# Side-chain replacements in a nanobody against a phage tail assembly protein

The target is a phage tail assembly protein from Bradyrhizobium.

Target sequence: MADGENLNGTAAEPKPAAAPDDKIRITLDKQVVAHGEKISELVFREPTGADIEAAGVPATIDFSVDPPRIAFNQREMSAMMVQLAGVPPSTIKNLSSQDWINAAWRLSRFFVPRLTI

Starting nanobody, numbered sequentially rather than by an antibody scheme: EVQLVESGGGVVQPGGSLRLSCAASGFTLDLVNMYWYRQAAGIERELIARISREGATSYVDSVKGRFTISRDNSENTMYLQMNSLRAEDTGLYYCAKYGWDYDDPRFELIWGQGTLVTVSS

Predicted complex (target, then binder):
Amino acid sequence: MADGENLNGTAAEPKPAAAPDDKIRITLDKQVVAHGEKISELVFREPTGADIEAAGVPATIDFSVDPPRIAFNQREMSAMMVQLAGVPPSTIKNLSSQDWINAAWRLSRFFVPRLTI
Amino acid sequence: EVQLVESGGGVVQPGGSLRLSCAASGFTLDLVNMYWYRQAAGIERELIARISREGATSYVDSVKGRFTISRDNSENTMYLQMNSLRAEDTGLYYCAKYGWDYDDPRFELIWGQGTLVTVSS
Repeated sequence: MADGENLNGTAAEPKPAAAPDDKIRITLDKQVVAHGEKISELVFREPTGADIEAAGVPATIDFSVDPPRIAFNQREMSAMMVQLAGVPPSTIKNLSSQDWINAAWRLSRFFVPRLTI
Repeated sequence: EVQLVESGGGVVQPGGSLRLSCAASGFTLDLVNMYWYRQAAGIERELIARISREGATSYVDSVKGRFTISRDNSENTMYLQMNSLRAEDTGLYYCAKYGWDYDDPRFELIWGQGTLVTVSS
């Protein structure tokens, strides 16, 4: 039996609390297929400059109206979702409208600077 | 943390003048639209003046020609110059901006605590 090789010979310090997860998790109202499996959750990592270069800036604030509104570029937002969730484009295309809109709204925090609002 | 702090209120006679200040912190004032509201006792707050992020100003009819909104971007401060004050201008004056809640996707006004203006003979 491979035993207690999980023993380390040093007194282990208490493991620090896990760092906050910067990912955005969306529970889906309607399951979709990703990589051959049904999923009920999308998990988005934080975007980088490379993601913006590839997909665009998918959300902006329109200040020409009061109150302001978030304006989405739907094509860019779907492309961003594909990149950040690591799912096929068909997964995003098959989201219910409510799930797509909820995900888009949650992701907008990465593109709408806090200081300008 | 976003904060708006109004000051400059006081007691004046009809026809007098006051200059209100709105010191902003936690955001850059000229990157958003900014607003002045006032509230008389027992009444809901009413919009009186607006300055867009580009600097365009607008006013409700009851203050047009008497009140001037301006800002000093180097001090991150907005002003309301109030001239020819009338008794009906008495109230609590607030500066405001729209913010939004990352957990609840609605734009809502964020206010200061207000500064009291009393116009009485």

All structures and binding outcomes here are computed, not measured.

1. Would Y to A at position 98, in the binder's CDR3 loop, tighten or loosen the grip on the target? Prediction: Loosen it. Alanine leaves only a methyl group in place of an aromatic side chain, so the ring may matter. Neither this variant nor the parent (the best design so far, here the starting one) can be placed reliably on the target, so no contact explains the loss. The parent stays.

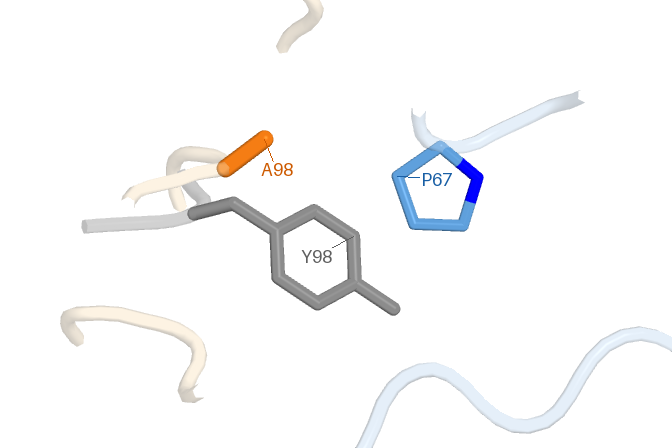
Y to A at position 98 near target P67, with the parent overlaid on the variant's pose, the old side chain gray, the new one orange and the target blue. Here and below, any dashes link polar atoms that lie close in one sampled model; the text goes by what most predictions agree on, which may be fewer bonds.

2. Do G to Y at position 26, T to Y at position 28 and N to Y at position 33 strengthen the binder's hold? Prediction: No, binding gets weaker. Bulky rings replace small residues in CDR1 and may crowd the loop, but the pose is uncertain and no single replacement can be blamed. None is kept.

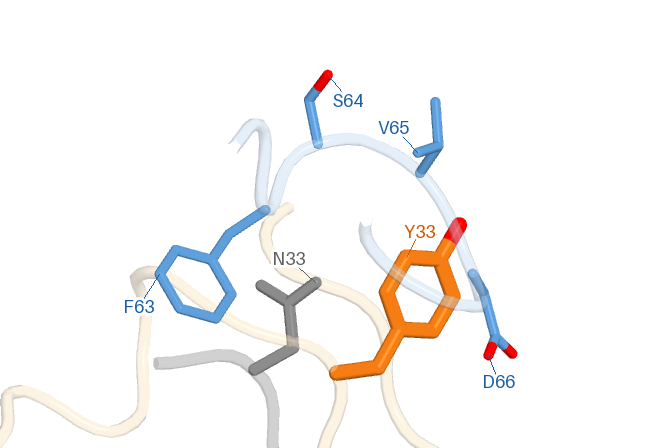
N to Y at position 33, with target F63, S64, V65 and D66.

3. What happens to binding with N to Y at position 33, Y to N at position 35 and P to L at position 105? Prediction: It is roughly unchanged. Unlike the parent, this variant does take up a credible pose. Binder Y33 rests against target V65 and D66, binder N35 grazes that same aspartate, and binder L105 meets target R106. These contacts bring no clear advantage, and the parent stays.

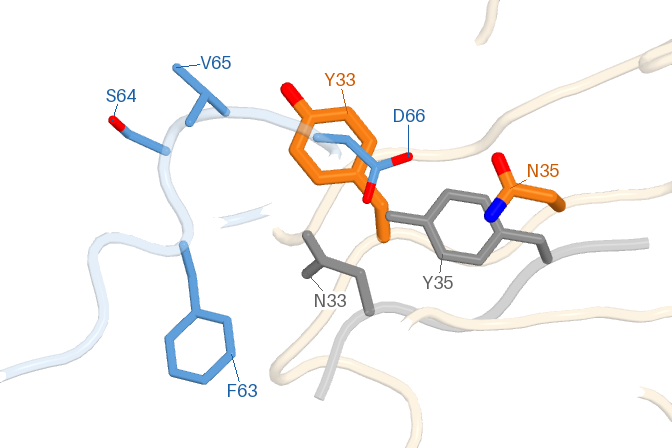
N to Y at position 33 and Y to N at position 35, with target F63 through D66.

4. Is a variant with W to N at position 100, D to I at position 104 and F to A at position 107 expected to keep, gain or lose binding? Prediction: Likely to lose binding. CDR3 gives up two aromatic side chains and a negative charge. Losing the rings could cost useful packing, though there is no dependable pose to check this against. The variant is dropped.

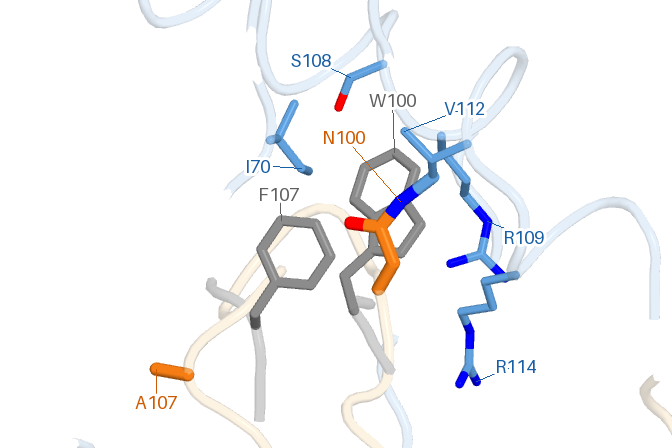
W to N at position 100 and F to A at position 107, with the parent overlaid, near target I70, S108, R109, V112 and R114.

5. How do R to Y at position 50 and Y to L at position 98 look for binding? Prediction: Poor; binding deteriorates. CDR2 loses a positive charge, and binder position 98 again loses its ring. With the pose unresolved, either change could be responsible, and neither is kept.

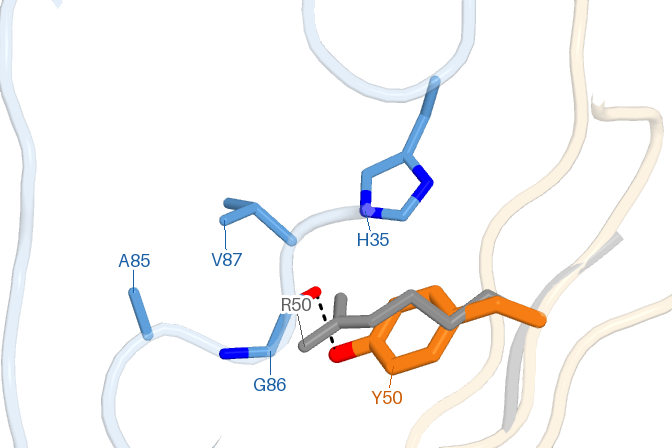
R to Y at position 50, with the parent overlaid, near target H35, A85, G86 and V87.

6. How does V to H at position 32 alter the interaction with the target? Prediction: It leaves the interaction essentially unaltered. A small hydrophobic side chain in CDR1 becomes a larger, more polar ring. There are no trustworthy contacts before or after to explain this tolerance, and the parent keeps valine.

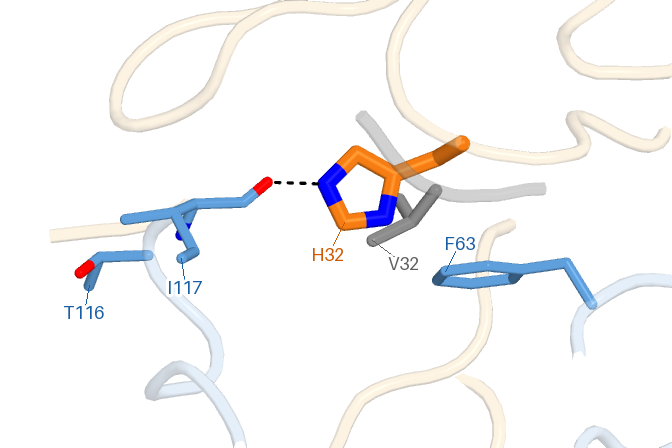
V to H at position 32, with target F63, T116 and I117.

7. Would N to T at position 33 and R to Y at position 53 tighten or loosen the grip? Prediction: Loosen it. Threonine offers different hydrogen-bond geometry in CDR1, while tyrosine removes a flexible, charged side chain from CDR2. The binder's placement is too doubtful to show which matters. Both are discarded.

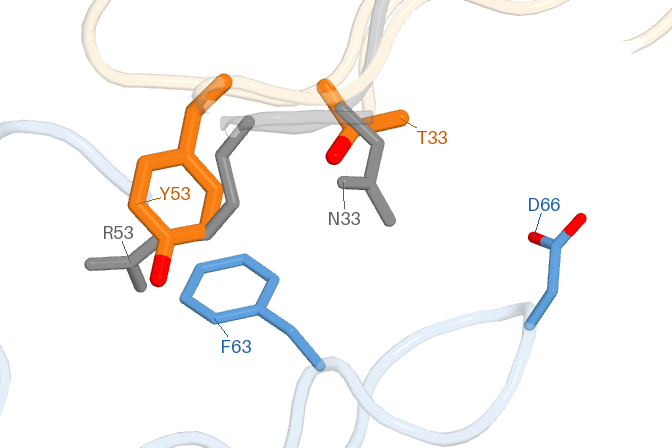
N to T at position 33 and R to Y at position 53, with target F63 and D66.

8. Do F to W at position 27 and V to S at position 32 strengthen the binder's hold? Prediction: No, binding weakens. One CDR1 side chain grows, and the other becomes smaller and polar. Without a settled pose the cause remains open, and the starting design is still the parent.

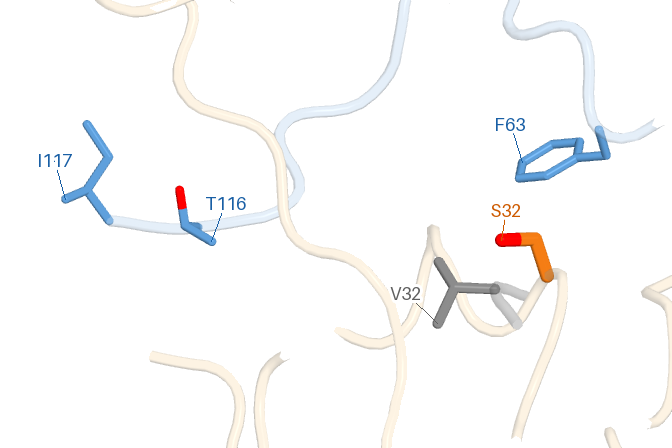
V to S at position 32, with target F63, T116 and I117.

9. What happens to binding if we go with Y to F at position 102? Prediction: It improves. Removing just a hydroxyl from CDR3 turns an uncertain placement into a well-defined one, with binder F102 nestled against target I70, S108, R109 and I117. The two isoleucines offer nonpolar surface, and a hydroxyl at the far tip of the ring may fit poorly there. This variant becomes the parent.

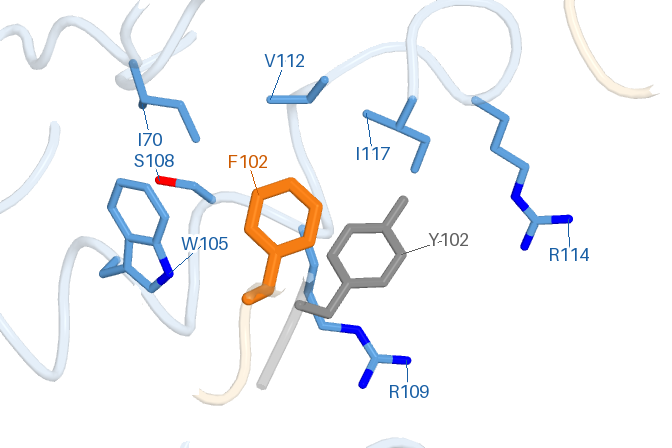
Y to F at position 102, among target residues including I70, S108, R109 and I117.

10. Should we expect A to I at position 56, G to Q at position 99 and D to S at position 101 to keep, gain or lose binding? Prediction: Likely to keep it. Binder position 56 makes no lasting contact either way. The pose shifts: binder Q99 and the backbone of binder W100 gain hydrogen bonds to the backbone of target I117, and binder F107 moves from target W105 to I61. In exchange, binder position 101 loses its backbone hydrogen bond to target W105, binder F102 leaves target S108, and binder D103 loses its salt bridge to target R106. Gains and losses appear to cancel, and the parent stays.

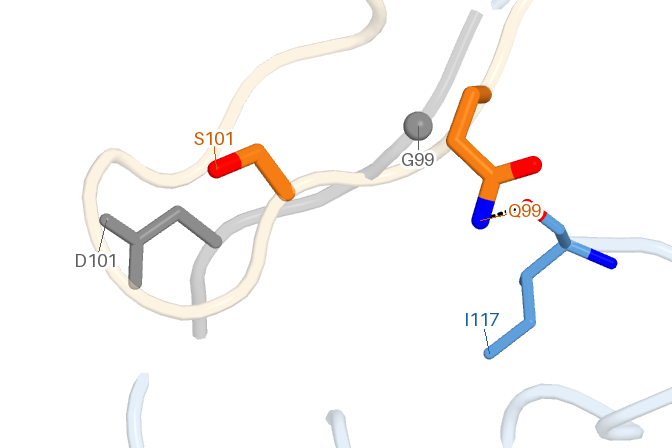
G to Q at position 99 and D to S at position 101, with target I117.

11. How does Y to M at position 98 look for binding? Prediction: Very poor; binding deteriorates sharply. In the parent, Y98 lies against target P67 and P68, whereas the methionine variant has no reliable pose. Aromatic faces stack well on proline rings, and a flexible chain probably cannot supply that flat surface. This fits the earlier losses with alanine and, less directly, leucine. Tyrosine stays.

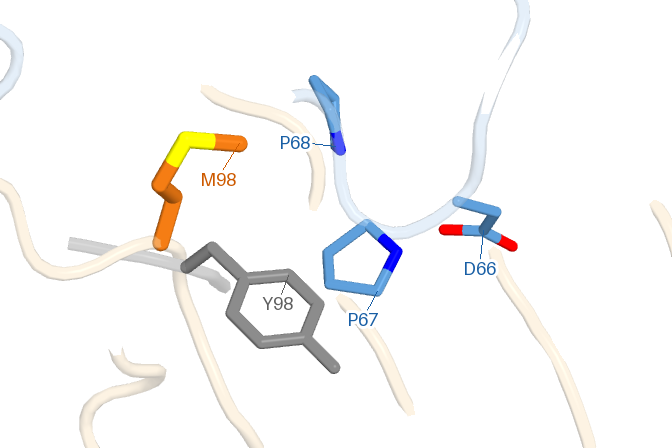
Y to M at position 98, with target D66, P67 and P68.

12. How do Y to M at position 98, W to M at position 100 and F to I at position 102 alter the interaction? Prediction: It is greatly diminished. The parent sets Y98 on the target's prolines, W100 against target I61, P68 and I117, and F102 against the patch around target I70. Without these rings, the binder can no longer be placed with confidence. The replacement at position 98 causes a large predicted loss alone, so this says little about the other two. The parent stays.

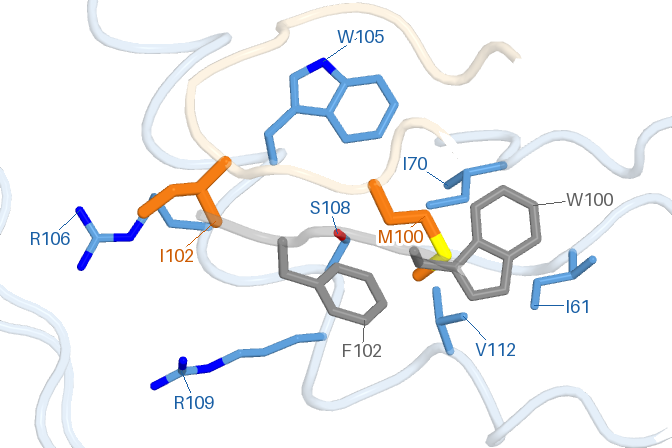
F to I at position 102 and W to M at position 100, near target residues including I61, I70, W105 and R109.

13. Would W to M at position 100 and P to F at position 105 tighten or loosen the grip? Prediction: Tighten it. Binder M100 keeps the contacts with target I61 and I117 and trades target P68 for W105. Binder F105 meets target W105, as proline did, and also reaches target N102, while binder F107 gains target I61. Fuller nonpolar packing around the target's tryptophan may explain the gain, though neither replacement can be credited alone. Both pass into the new parent.

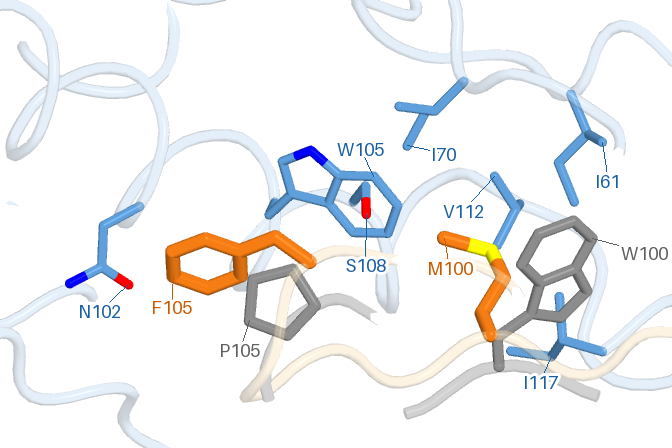
W to M at position 100 and P to F at position 105, near target residues including I61, N102, W105 and I117.

14. Does L to I at position 29 strengthen the binder's hold? Prediction: No, binding stays roughly where it was. Neither side chain at this CDR1 position touches the target consistently, so moving a branch point probably changes little at the interface. Leucine is retained.

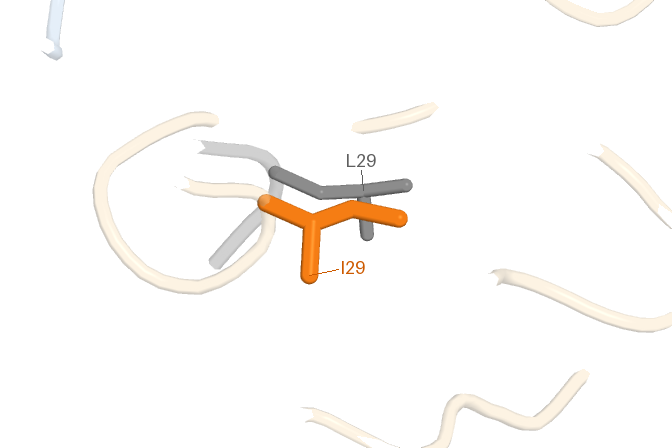
L to I at position 29, with no target residue near enough to draw.

15. What happens to binding with F to L at position 27, L to A at position 31 and F to H at position 102? Prediction: Very little. Binder position 27 lets go of target L115, and position 31 exchanges target T116 for a glancing touch on target F63. Binder H102 keeps target R109, leaves target S108 and I117, meets target R114 and hydrogen-bonds to the backbone of target V112. As the pose shifts, binder V2, M100 and F105 gain target T116, L115 and I70, respectively. Binder T28 loses its backbone bond to target L115, and binder V32 and M100 lose target T116 and W105, respectively. A polar ring seems tolerable when it finds a bonding partner, but the parent stays.

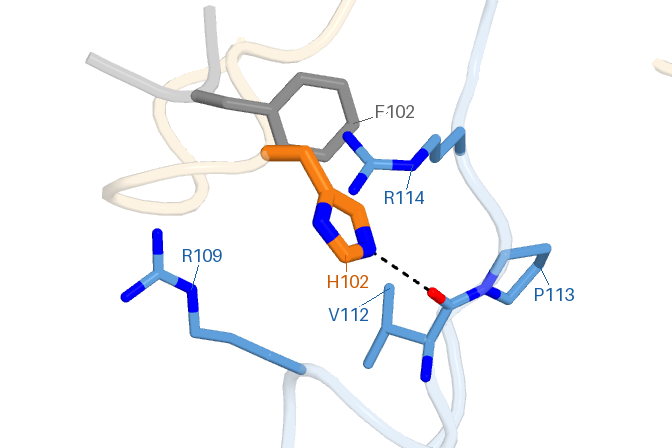
F to H at position 102, with the parent overlaid, near target R109, V112, P113 and R114.

16. Is a variant with N to Y at position 33 and F to Y at position 105 expected to keep, gain or lose binding? Prediction: Likely to lose binding. Binder N33 hydrogen-bonds to the backbone of target F63, whereas tyrosine leans on target D66 instead. Binder Y105 retains target N102 and W105 and adds target R106, and binder F102 gains target W105. The lost hydrogen bond may outweigh the added packing, or the new hydroxyl at position 105 may carry a cost. Neither replacement is kept.

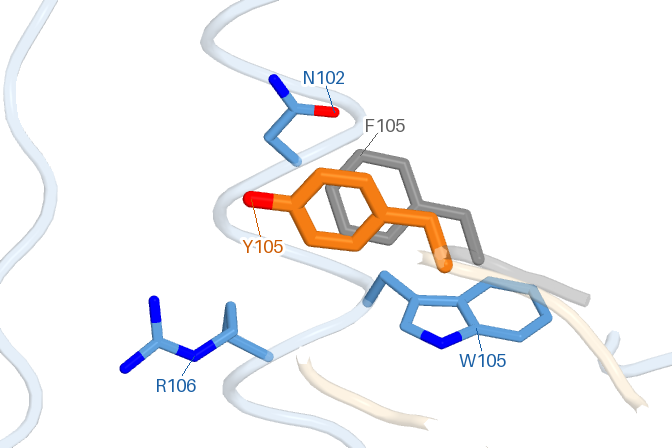
F to Y at position 105, with target N102, W105 and R106.

17. How do G to L at position 26, T to R at position 28 and M to V at position 100 look for binding? Prediction: Promising; binding improves. Binder position 26 only brushes target L115, before and after. Binder R28 preserves the backbone-to-backbone hydrogen bond with that leucine and now lies against it too. Binder V100 keeps target I117 but gives up target I61 and W105, while binder F102 picks up target I70 and V112. The smaller valine may let that ring settle in more fully, although the three effects cannot be separated. All three replacements are kept.

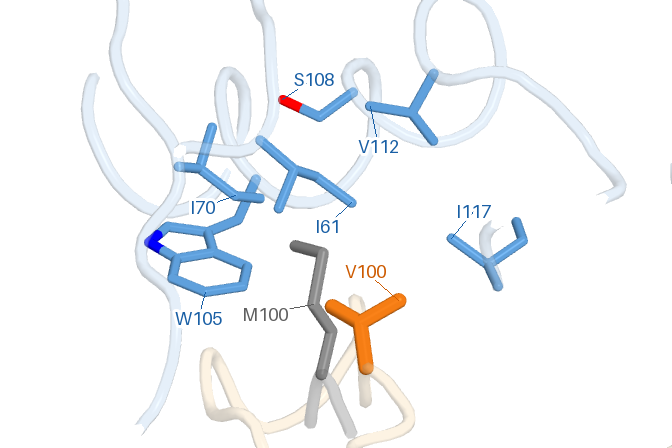
M to V at position 100, with target I61, I70, W105, S108, V112 and I117.

Variant 17 is the best design overall, with a confidently modelled interface and far better predicted binding than the start. It differs from the start by carrying L26, R28, V100, F102 and F105.

Final sequence: EVQLVESGGGVVQPGGSLRLSCAASLFRLDLVNMYWYRQAAGIERELIARISREGATSYVDSVKGRFTISRDNSENTMYLQMNSLRAEDTGLYYCAKYGVDFDDFRFELIWGQGTLVTVSS

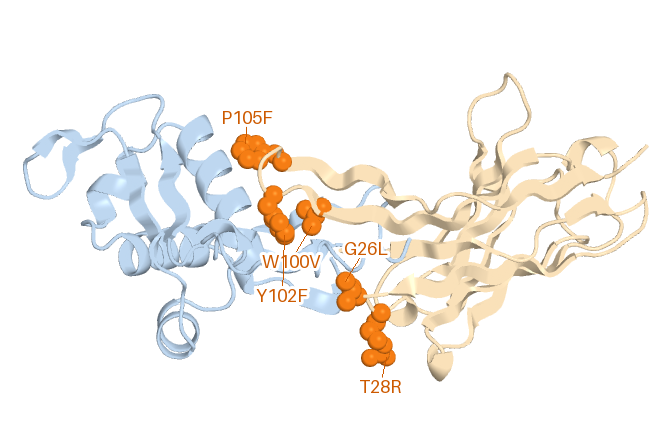
The whole final complex, with the target pale blue, the binder pale orange and side chains that differ from the start as orange spheres.

Against this target, the predictions favor a CDR3 rich in aromatic rings. Single replacements give the clearest support to binder Y98, on target P67 and P68, and binder F102, among target I70, S108, R109, V112 and I117. Binder F105 and F107 both meet target W105, and the latter also covers target I61 and P68 through I70. Binder position 100 need not be aromatic, since methionine and valine each appear in an improved variant.

Polar contacts accompany this packing in the favored design. Binder D103 forms salt bridges with target R106 and R109, while target D66 takes a salt bridge from binder R50 and a hydrogen bond from binder Y35. The binder's N33, K97 and R28 backbone bond to the target's backbone at F63, I117 and L115, respectively. Binder L31, V32 and R53 add packing across target F63, L115 and T116.

The predictions argue against removing the binder's ring at position 98 or having tyrosine at position 102. More tentatively, because these changes come only in combinations, they discourage replacing binder N33, R50, R53 or F107, or putting tyrosine at position 105.